A nanobody on a BIM1-like copper acquisition factor domain: reading an interface side chain by side chain

The surface considered here belonged to a copper acquisition factor BIM1-like domain-containing protein from Hypocreomycetidae, a group of fungi. The binder, a nanobody, covered a mixed patch of it: hydrophobic and aromatic side chains lay close to acidic and polar ones, on strands and on the loops beside them. Such a surface asks for different chemistry at different points, so each position has to be read on its own. No binding was measured for anything described below; structures and effects alike are computed.

The target's sequence: MRSSLVSLGLASLASAHFLVTSPASIGFDEKVEGNAPCGGFQPDLSNSSQLVDFHAGGDAIALRLTHTQATWLFRVTDDPTAQSGWEQVFPIVMQSGLGDFCEPQITIPDKFVGKKGVIGVAVNAPDGILYQCISANFVEGVNSKAPSACKNSSIKVDFSSDPQLTALLGSGGSGSSSSSNSSSPSSTKGSAPSASPTHNAAASLSGALSLWTVALLGGAFML
The starting nanobody's sequence: EVQLVESGGGLVQTGDSLRLSCAASGSISNIISMAWFRQAPGKQRELVARVFFDGTTDYADFAKVRFTISRDTAKQTVYLQMSSLRPEDTAVYYCAVQNLLNQYWGQGTQVTVSS

Backbone model:
């Protein structure tokens, strides 16, 4: 007569959010994570306690997703307000399966070495785009040892495209307000060839644009 | 588990050339880049050169003139042509392959440049 142990109220509660588990972000609040460009937090690059050293030649970003599927954007700017100047630093990828996702070697364009800036992580989940930011000193070199937080759950990650996320490049990072009349984010990806931004842009042949963006948008030559 | 195998290291004289090779023992999908790093005794590992999936390259300043990275994507093999070698190039040279979720490292090959 009594169906015992049918207590499920877990479904759609903990809605879309993500965490930056390493390095330390400038802040996280689930209620405002949807607020561009940094999820309700404002970077302060003059506050040295907020800054992490991030190796431009390669360093880890470890994350946790509370959704079963989402698409990721990794971006960087030296605008201390995080409103503009966003450049893509990793291909857009889709994660299938919730939990930990770590990219052990995110690279930052060489022009940022010796500067302070903001790394932006954005995720497009079914209920909207979520944001967090990391304030960083960009240092030369490679961190070849992943931090203990750098783990992957049983997830699948694939190359993807996401027009809503690519709209956040260039001046689009502040939201869809004043940047709505600009194809600037698209033009920085679609029109301008850019070199690999970290080192050795000496090959001046048209490899001079954000290759992650063009490769994905152009189908990456599928090679 | 896929392994990266370096070859071509050795003892050479100042001014000599060497060509390093690195091949994957199995298939690696979704490759973003292939690279060479080096580590001298008592120093941290540093990038030498990297080639991205679209063929663009990235070189450390010390390598821009003297070293050339190249690859054979069909064989999953990356090469480093080193010329005009100097004693300060003495290091263990590591192959690296980056894909969407992983960074693969080889065991390294020793390059020793005597004066």
């Amino acid at each position: 007569m009594r169906s015992s142990l049918v207590s499920l109220g877990l479904a759609s509660l903990a809605s879309a959010h993500f965490l930056v588990t390493s390095p330390a972000s400038i802040g996280f609040d689930e209620k405002v994570e949807g607020n561009a460009p940094c999820g309700g937090f404002q970077p302060d690059l003059s506050n040295s306690s907020q800054l992490v050293d991030f190796h431009a030649g390669g360093d880890a970003i470890a994350l946790r997703l509370t959704h079963t599927q989402a698409t990721w954007l990794f971006r960087v700017t030296d605008d201390p307000t995080a409103q503009s100047g966003w450049e893509q630093v990793f291909p857009i990828v889709m994660q299938s399966g919730l939990g930990d996702f770590c990219e052990p070697q995110i690279t930052i364009p060489d022009k940022f070495v010796g500067k302070k800036g903001v790394i932006g992580v954005a995720v497009n989940a079914p209920d909207g785009i979520l944001y967090q930011c990391i304030s960083a000193n960009f240092v030369e070199g490679v961190n070849s040892k992943a931090p203990s937080a750098c783990k992957n759950s049983s997830i699948k990650v694939d190359f993807s495209s996401d027009p809503q996320l690519t709209a956040l490049l260039g001046s689009g990072g502040s939201g869809s307000s004043s940047s709505s009349n600009s194809s600037s984010p698209s033009s920085t990806k679609g029109s301008a060839p850019s070199a690999s931004p970290t080192h050795n842009a000496a090959a001046s042949l048209s490899g001079a644009l954000s290759l992650w963006t063009v490769a994905l948008l152009g189908g990456a030559f599928m090679l | 588990e896929v392994q990266l195998v370096e070859s071509g290291g050795g003892l050479v004289q100042t001014g000599d050339s060497l060509r390093l090779s690195c091949a994957a023992s199995g298939s690696i999908s979704n490759i973003i880049s292939m690279a060479w790093f080096r580590q001298a005794p008592g120093k941290q590992r540093e990038l030498v050169a990297r080639v991205f999936f679209d063929g663009t390259t990235d070189y450390a300043d010390f390598a821009k003139v003297r070293f050339t990275i190249s690859r054979d994507t069909a064989k999953q093999t990356v090469y480093l042509q080193m010329s005009s070698l100097r004693p300060e190039d003495t290091a263990v040279y590591y192959c690296a392959v980056q894909n969407l979720l992983n960074q693969y490292w080889g065991q390294g090959t020793q390059v020793t440049v005597s004066s």

In the starting model, all three of the nanobody's variable loops (CDR1, CDR2 and CDR3) met the target. In CDR1, Asn30 and Ile32 lay against the target's Phe159, and Ile32 also reached Phe90, Pro91 and Trp212. In CDR2, Arg50 hydrogen-bonded to the backbone of the target's Gly57, while Phe52 and Phe53 sat against Trp212. In CDR3, Leu100 and Leu101 covered hydrophobic strand residues, Gln98 hydrogen-bonded to Glu103 and to the backbone of Gln105, and Gln103 rested on Gln105. This nanobody was the first reference. Each design was compared with the reference of the moment, and replaced it only if it ranked higher.

The first design carried arginine in place of Asp58, in CDR2. The change was predicted to be neutral, and the starting nanobody stayed the reference. Asp58 had no steady partner on the target. The arginine gained a salt bridge with the target's Asp110, as opposite charges allow, and a hydrogen bond to the backbone of Ile108. Why these additions brought no predicted gain is not clear from the contacts.

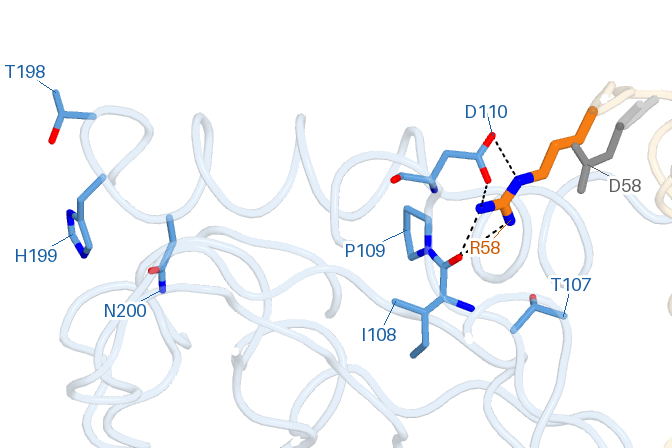
Arginine in place of Asp58 (orange; old side chain gray), with target residues including Ile108 and Asp110 in blue. Throughout, dashed lines are the polar contacts of just the one model drawn; the description keeps to bonds found in a majority of the models.

The next design had aspartate in place of Asn30, in CDR1. It ranked lower than the reference, which was kept. Asn30 had rested against the target's Phe159, and the model gave no reliable placement for the aspartate there. The two side chains are similar in size, but aspartate is negatively charged. That charge was probably unwelcome beside an aromatic ring, with the target's acidic Asp158 next in sequence.

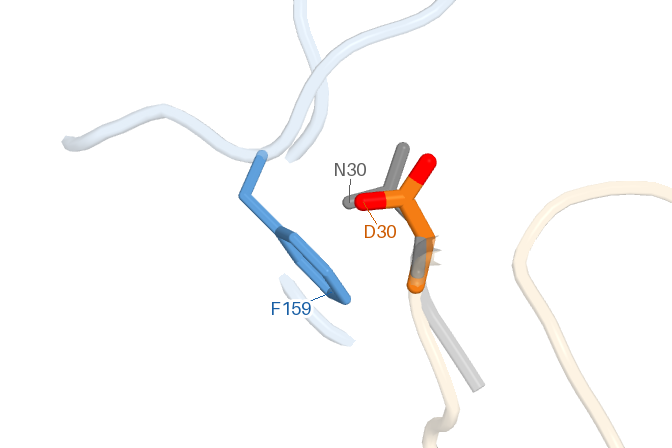
Aspartate in place of Asn30, with the target's Phe159.

Then came arginine in place of Leu100, in CDR3. The calculation disfavored it, and the reference did not change. Leu100 had been surrounded by the target's Phe90, Val157, Asp158 and Phe159, a largely hydrophobic setting. The arginine could not be placed there with confidence. A likely reason is that a long, charged side chain is a poor substitute for leucine among hydrophobic neighbors, even with one acidic residue close by.

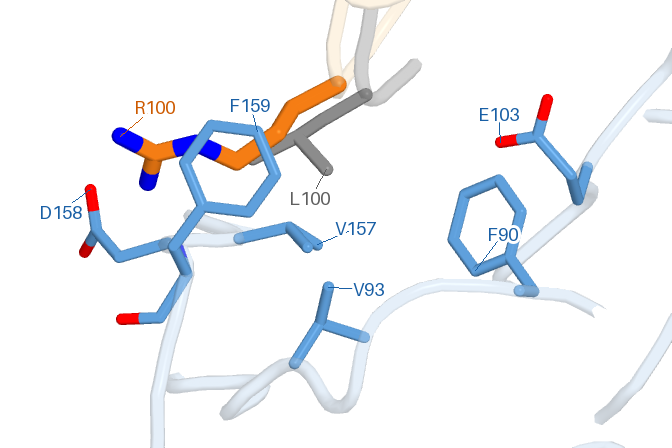
Arginine in place of Leu100, laid onto the earlier design's pose, with target residues including Phe90, Val157, Asp158 and Phe159.

Another design placed methionine in place of Tyr59, in CDR2. In silico it performed on a par with the reference, which was retained. Neither the tyrosine nor the methionine made steady contact with the target. The simplest inference is that a side chain without a partner can be exchanged at little predicted cost.

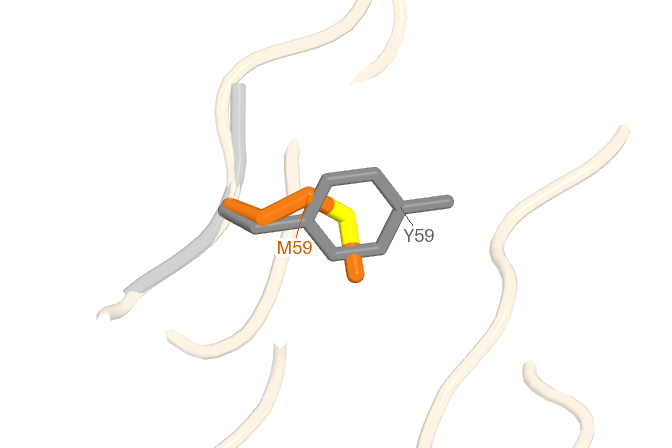
Methionine in place of Tyr59, with the old binder laid onto the new pose; no target residue is close enough to be drawn.

Two changes were made together in the following design: proline in place of Phe52 and glycine in place of Asp54, both in CDR2. The pair was predicted to diminish binding, so the reference stood. Phe52 had packed against the target's Trp212, and Asp54 had only grazed Leu211. Neither replacement had a dependable modelled position. Loss of the aromatic side chain beside Trp212 may have contributed, but this design cannot separate the two changes.

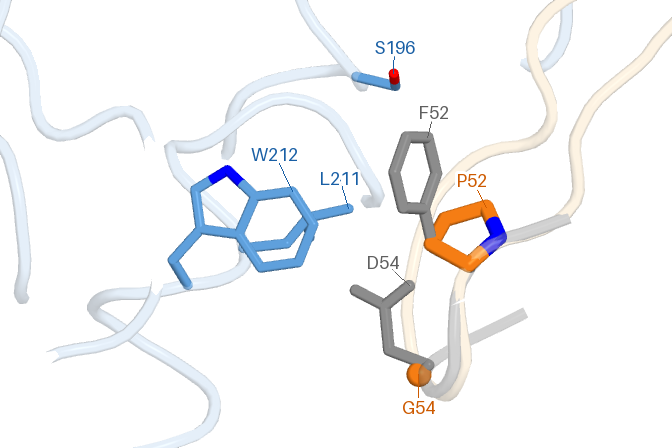
Proline in place of Phe52 and glycine in place of Asp54, laid onto the earlier design's pose, with the target's Ser196, Leu211 and Trp212.

Position 59 was tested again, now with phenylalanine in place of Tyr59. The prediction was neutral, and the reference remained as it was. This change removes only the tyrosine's hydroxyl group and keeps the aromatic ring. Neither version held a steady contact with the target, so the hydroxyl was probably doing little for the interface.

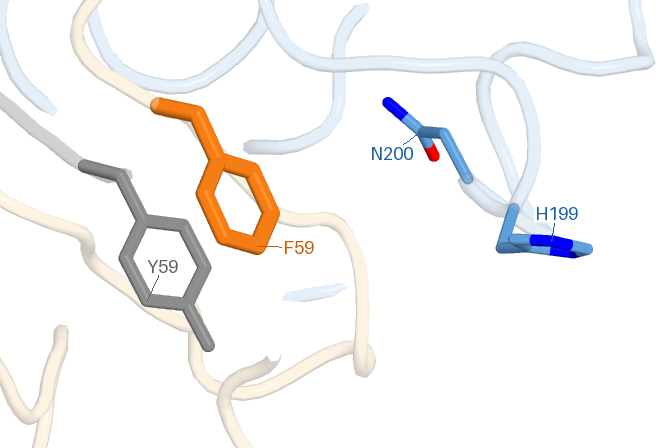
Phenylalanine in place of Tyr59, with the target's His199 and Asn200.

The next design had glutamate in place of Leu101, in CDR3. It underperformed the reference in silico and was not carried forward. Leu101 had packed against the target's Phe101 and Val157, and the model found no trustworthy position for the glutamate. An acidic side chain was probably ill suited to those hydrophobic neighbors, and the target's own acidic Glu103 lay nearby.

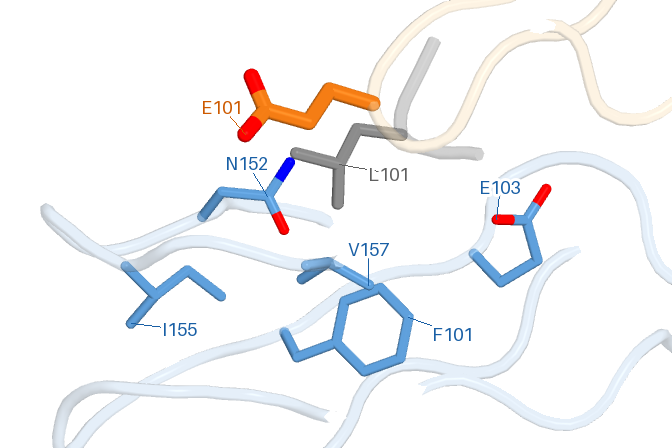
Glutamate in place of Leu101, with target residues including Phe101, Glu103 and Val157.

In CDR1, a further design had serine in place of Ile32. This was predicted to be deleterious, and the reference was unchanged. Ile32 had filled a hydrophobic setting made by the target's Phe90, Pro91, Phe159 and Trp212. Serine is smaller and polar, and it had no confident placement in the model. It probably offered too little hydrophobic surface to replace the isoleucine.

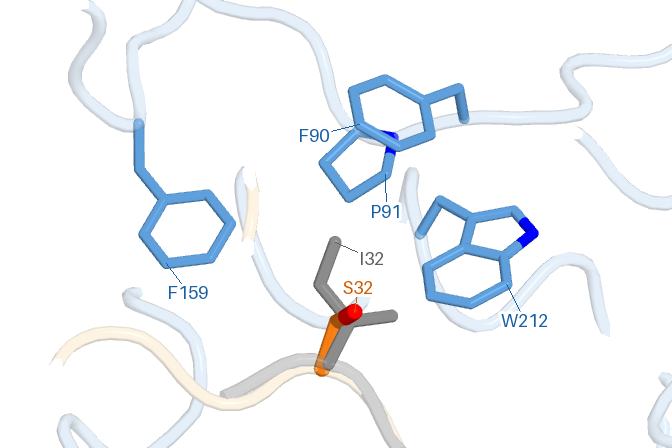
Serine in place of Ile32, laid onto the earlier design's pose, with the target's Phe90, Pro91, Phe159 and Trp212.

The following design combined glycine in place of Asn30, in CDR1, with leucine in place of Thr57, in CDR2. Together they ranked lower, and the reference was kept. Asn30 had rested on the target's Phe159, whereas Thr57 had touched nothing steadily. Neither new residue was placed confidently. Glycine has no side chain with which to cover Phe159, which may be part of the explanation, but the leucine cannot be cleared of blame.

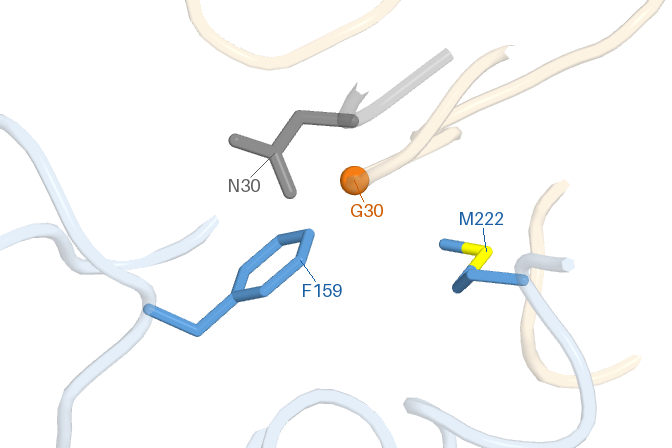
Glycine in place of Asn30, with the target's Phe159 and Met222.

Next, leucine stood in place of Gln103, in CDR3. The calculation favored this change, and the design became the new reference. Gln103 had lain against the target's Gln105; the leucine packed on the neighboring Pro104 instead. Elsewhere, Ile32 lost its contacts with Pro91 and Phe159. The hydrophobic match between leucine and proline may explain the predicted gain, which came in spite of those losses.

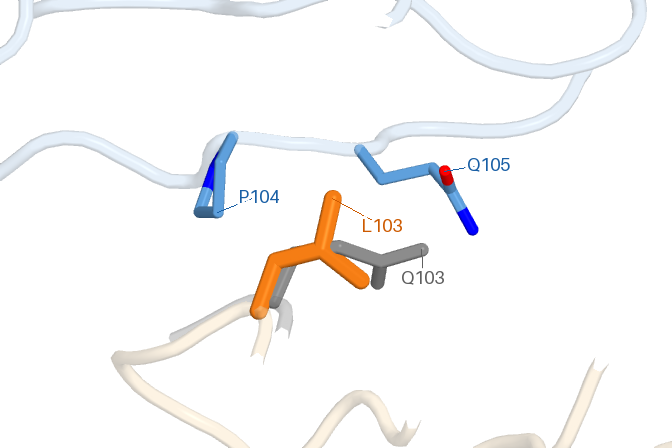
Leucine in place of Gln103, with the target's Pro104 and Gln105.

Built on that reference, another design had lysine in place of Arg50, in CDR2, and valine in place of Leu101, in CDR3. The pair ranked far lower, and the reference held. Arg50 had hydrogen-bonded to the backbone of the target's Gly57, and Leu101 had packed on Phe101 and Val157. Neither replacement settled into a reliable position. Lysine keeps the positive charge but is a different shape from arginine, so it may not have replaced the lost hydrogen bond. How much the valine contributed is unknown.

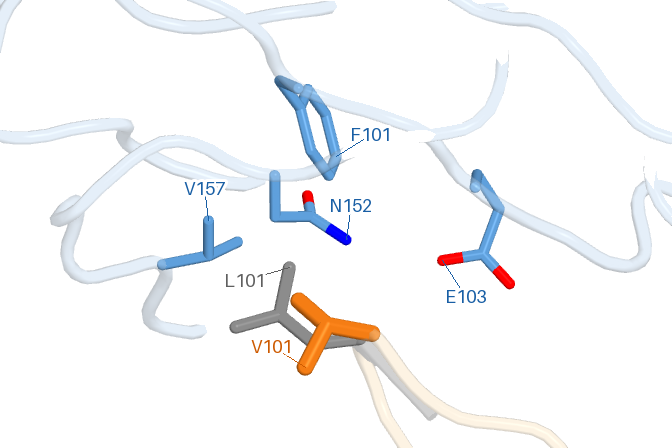
Valine in place of Leu101, with the target's Phe101, Glu103, Asn152 and Val157.

A design with valine in place of Ile31, in CDR1, followed. Its predicted effect was neutral, leaving the reference where it was. Ile31 had no steady partner, and the valine only brushed the target's Phe159. The modelled pose shifted somewhat, and the neighboring Ile32 packed on Phe159 again. Since one hydrophobic side chain replaced another at the edge of the contact, a small effect seems reasonable.

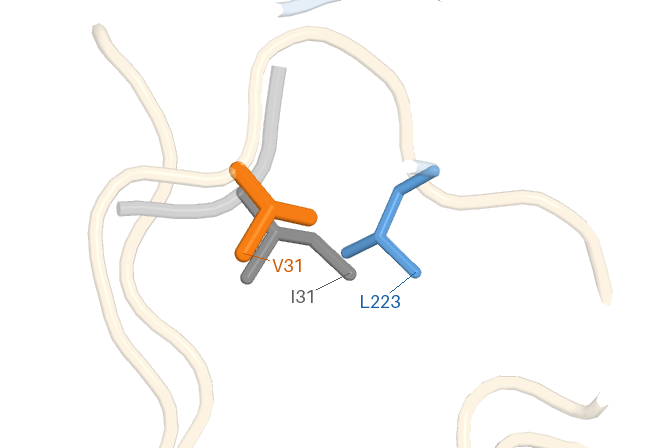
Valine in place of Ile31, with the target's Leu223.

Position 101 was then changed to glycine in place of Leu101. This design outperformed the reference in silico and took its place. The leucine's packing on the target's Phe101 and Val157 was gone. In exchange, the backbone of Gly101 hydrogen-bonded to the target's Glu103 and Asn152. The pose shifted, and Asn30 gained a hydrogen bond to Asp158. These polar contacts may have more than repaid the lost hydrophobic packing.

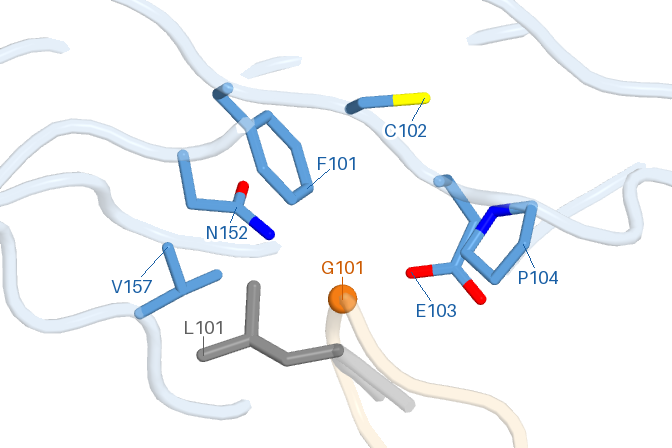
Glycine in place of Leu101, with target residues including Phe101, Glu103, Asn152 and Val157.

With that glycine in the reference, the next design had arginine in place of Gly101. It was predicted to be strongly deleterious, and the reference was retained. The backbone hydrogen bonds to the target's Glu103 and Asn152 were no longer seen, and the arginine had no confident position. Its positive charge might have been expected to suit Glu103, yet the prediction went the other way. The bulk of the side chain was probably the problem.

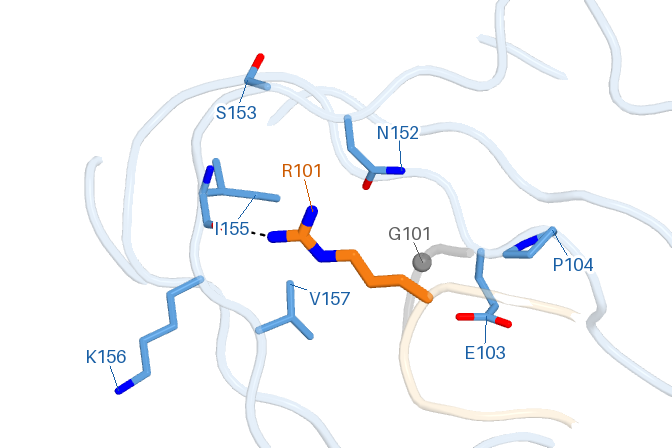
Arginine in place of Gly101, with target residues including Glu103, Asn152 and Val157.

In CDR2, valine was placed in place of Phe52. The design ranked lower than the reference, which therefore stayed. In this reference Phe52 had only skimmed the target's Trp212; the valine packed on Leu211 instead. The pose also shifted, and Asn30 lost its hydrogen bond to Asp158. That distant loss may have outweighed the new local contact, so the effect of a change need not be confined to its own position.

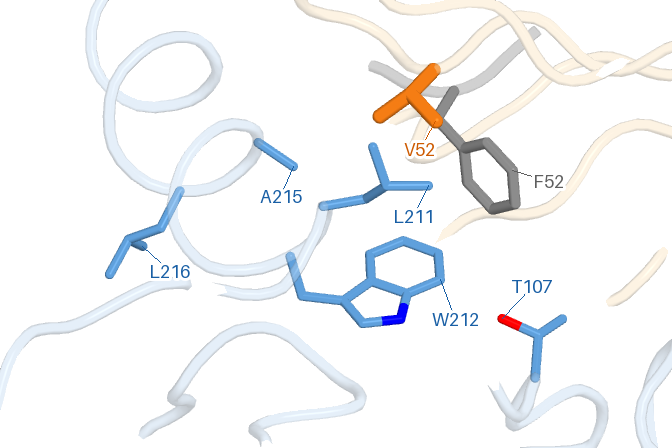
Valine in place of Phe52, with target residues including Leu211 and Trp212.

The next design had leucine in place of Arg50, also in CDR2. Binding was predicted to diminish greatly, and the reference went unchanged. Arg50 had hydrogen-bonded to the backbone of the target's Gly57 and to Gln105. The leucine was not confidently placed. Its hydrocarbon side chain cannot form hydrogen bonds, which probably accounts for much of the predicted loss.

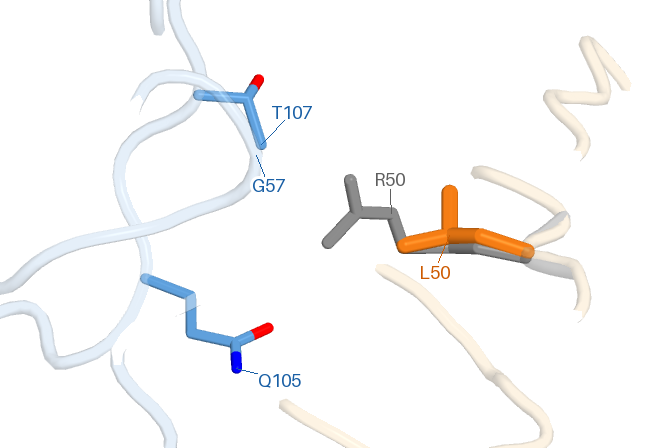
Leucine in place of Arg50, laid onto the earlier design's pose, with the target's Gly57, Gln105 and Thr107.

A paired design followed, with valine in place of Ile32, in CDR1, and glutamine in place of Asn99, in CDR3. The pair was predicted to be beneficial, and this design became the reference. Val32 still packed on the target's Phe90 and Phe159, as Ile32 had, and residue 99 still barely met Glu103. The pose shifted, but the listed contacts do not account for the gain, nor can it be assigned to either change.

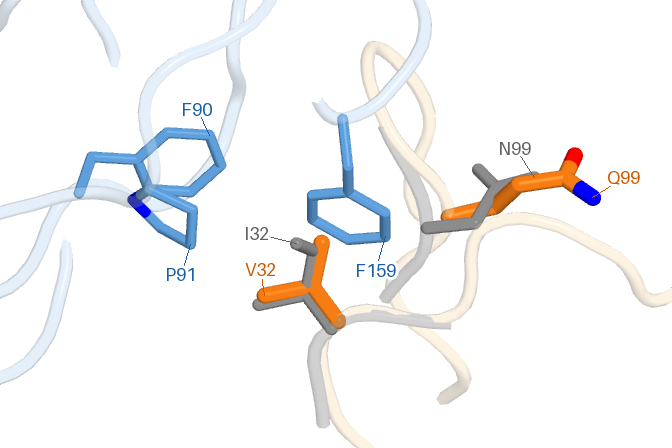
Valine in place of Ile32 and glutamine in place of Asn99, with the target's Phe90, Pro91 and Phe159.

Position 101 was revisited with aspartate in place of Gly101. The calculation strongly disfavored it, and the reference was kept. Asp101 packed on the target's Phe101, but the backbone hydrogen bonds to Glu103 and Asn152 were lost. The pose shifted as well: Val32 met Pro91 and Arg50 met Thr107, while Asn30 lost its hydrogen bonds to Asp158 and to the backbone of Val157. The binder's Asp58 also came close to the target's Asp110, two like charges. The lost hydrogen bonds probably mattered more than the new contacts.

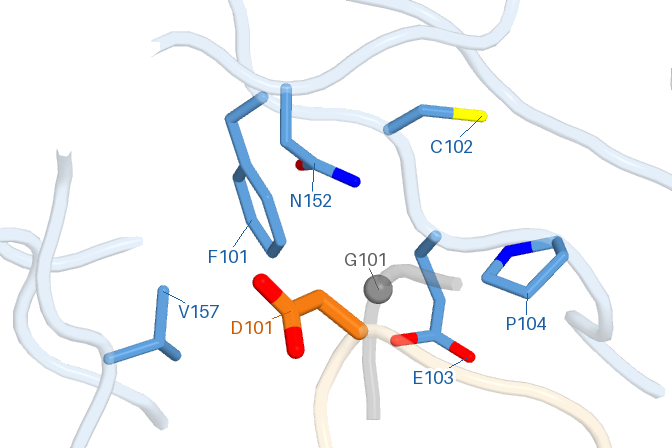
Aspartate in place of Gly101, with target residues including Phe101, Glu103, Asn152 and Val157.

The best design overall was thus the one with valine at 32, glutamine at 99, glycine at 101 and leucine at 103. It was predicted to be far better than the starting nanobody, and its modelled interface was confident.

The best design's sequence: EVQLVESGGGLVQTGDSLRLSCAASGSISNIVSMAWFRQAPGKQRELVARVFFDGTTDYADFAKVRFTISRDTAKQTVYLQMSSLRPEDTAVYYCAVQQLGNLYWGQGTQVTVSS

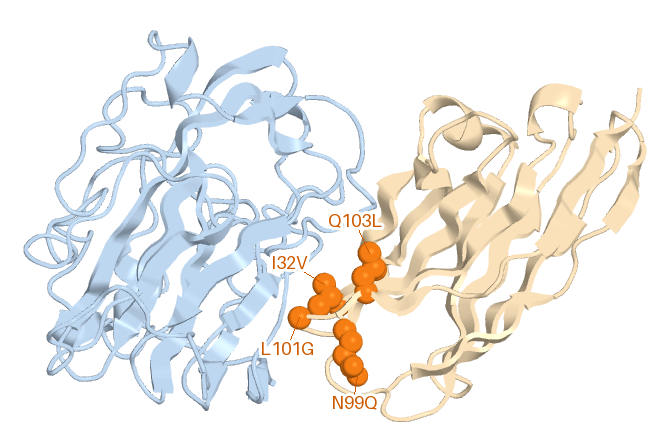
The whole final complex, with the target in pale blue, the binder in pale orange, and the side chains that differ from the start as orange spheres.

What, then, did the predictions favor against this target? At position 50 they favored arginine, which in the final model hydrogen-bonded to Gln105 and to the backbone of Gly57. Leucine alone was strongly disfavored; lysine was tried only alongside another change, so its own cost is uncertain. At position 30 they favored asparagine, which in the final model met Phe159, Asp158 and the backbone of Val157. Aspartate ranked lower there, as did glycine when paired with a second change.

Facing the target's hydrophobic residues, the binder needed hydrophobic side chains. Leucine at 100 suited the group around Phe90, Val157 and Phe159, where arginine did not. Position 32 needed a hydrophobic residue rather than serine; valine served well, though its advantage over isoleucine was not isolated from the change at 99. Leucine at 103, beside Pro104, was favored over glutamine. Phenylalanine at 52 was favored over valine, even though its own contact was slight in the later models.

Position 101 followed a different rule. Glycine was favored, with its backbone hydrogen-bonded to Glu103 and Asn152. Glutamate ranked below leucine there, and arginine and aspartate fell far below glycine, so charged side chains of either sign are best avoided. Valine was never tested there alone.

Positions 31, 58 and 59 tolerated the single changes tried, which makes them reasonable places to adjust other properties, but they offered no predicted gain. Gln98, Phe53 and the framework residues Phe37, Leu47 and Trp105 also touched the target in the final model. None of them was varied, so their importance remains an open question.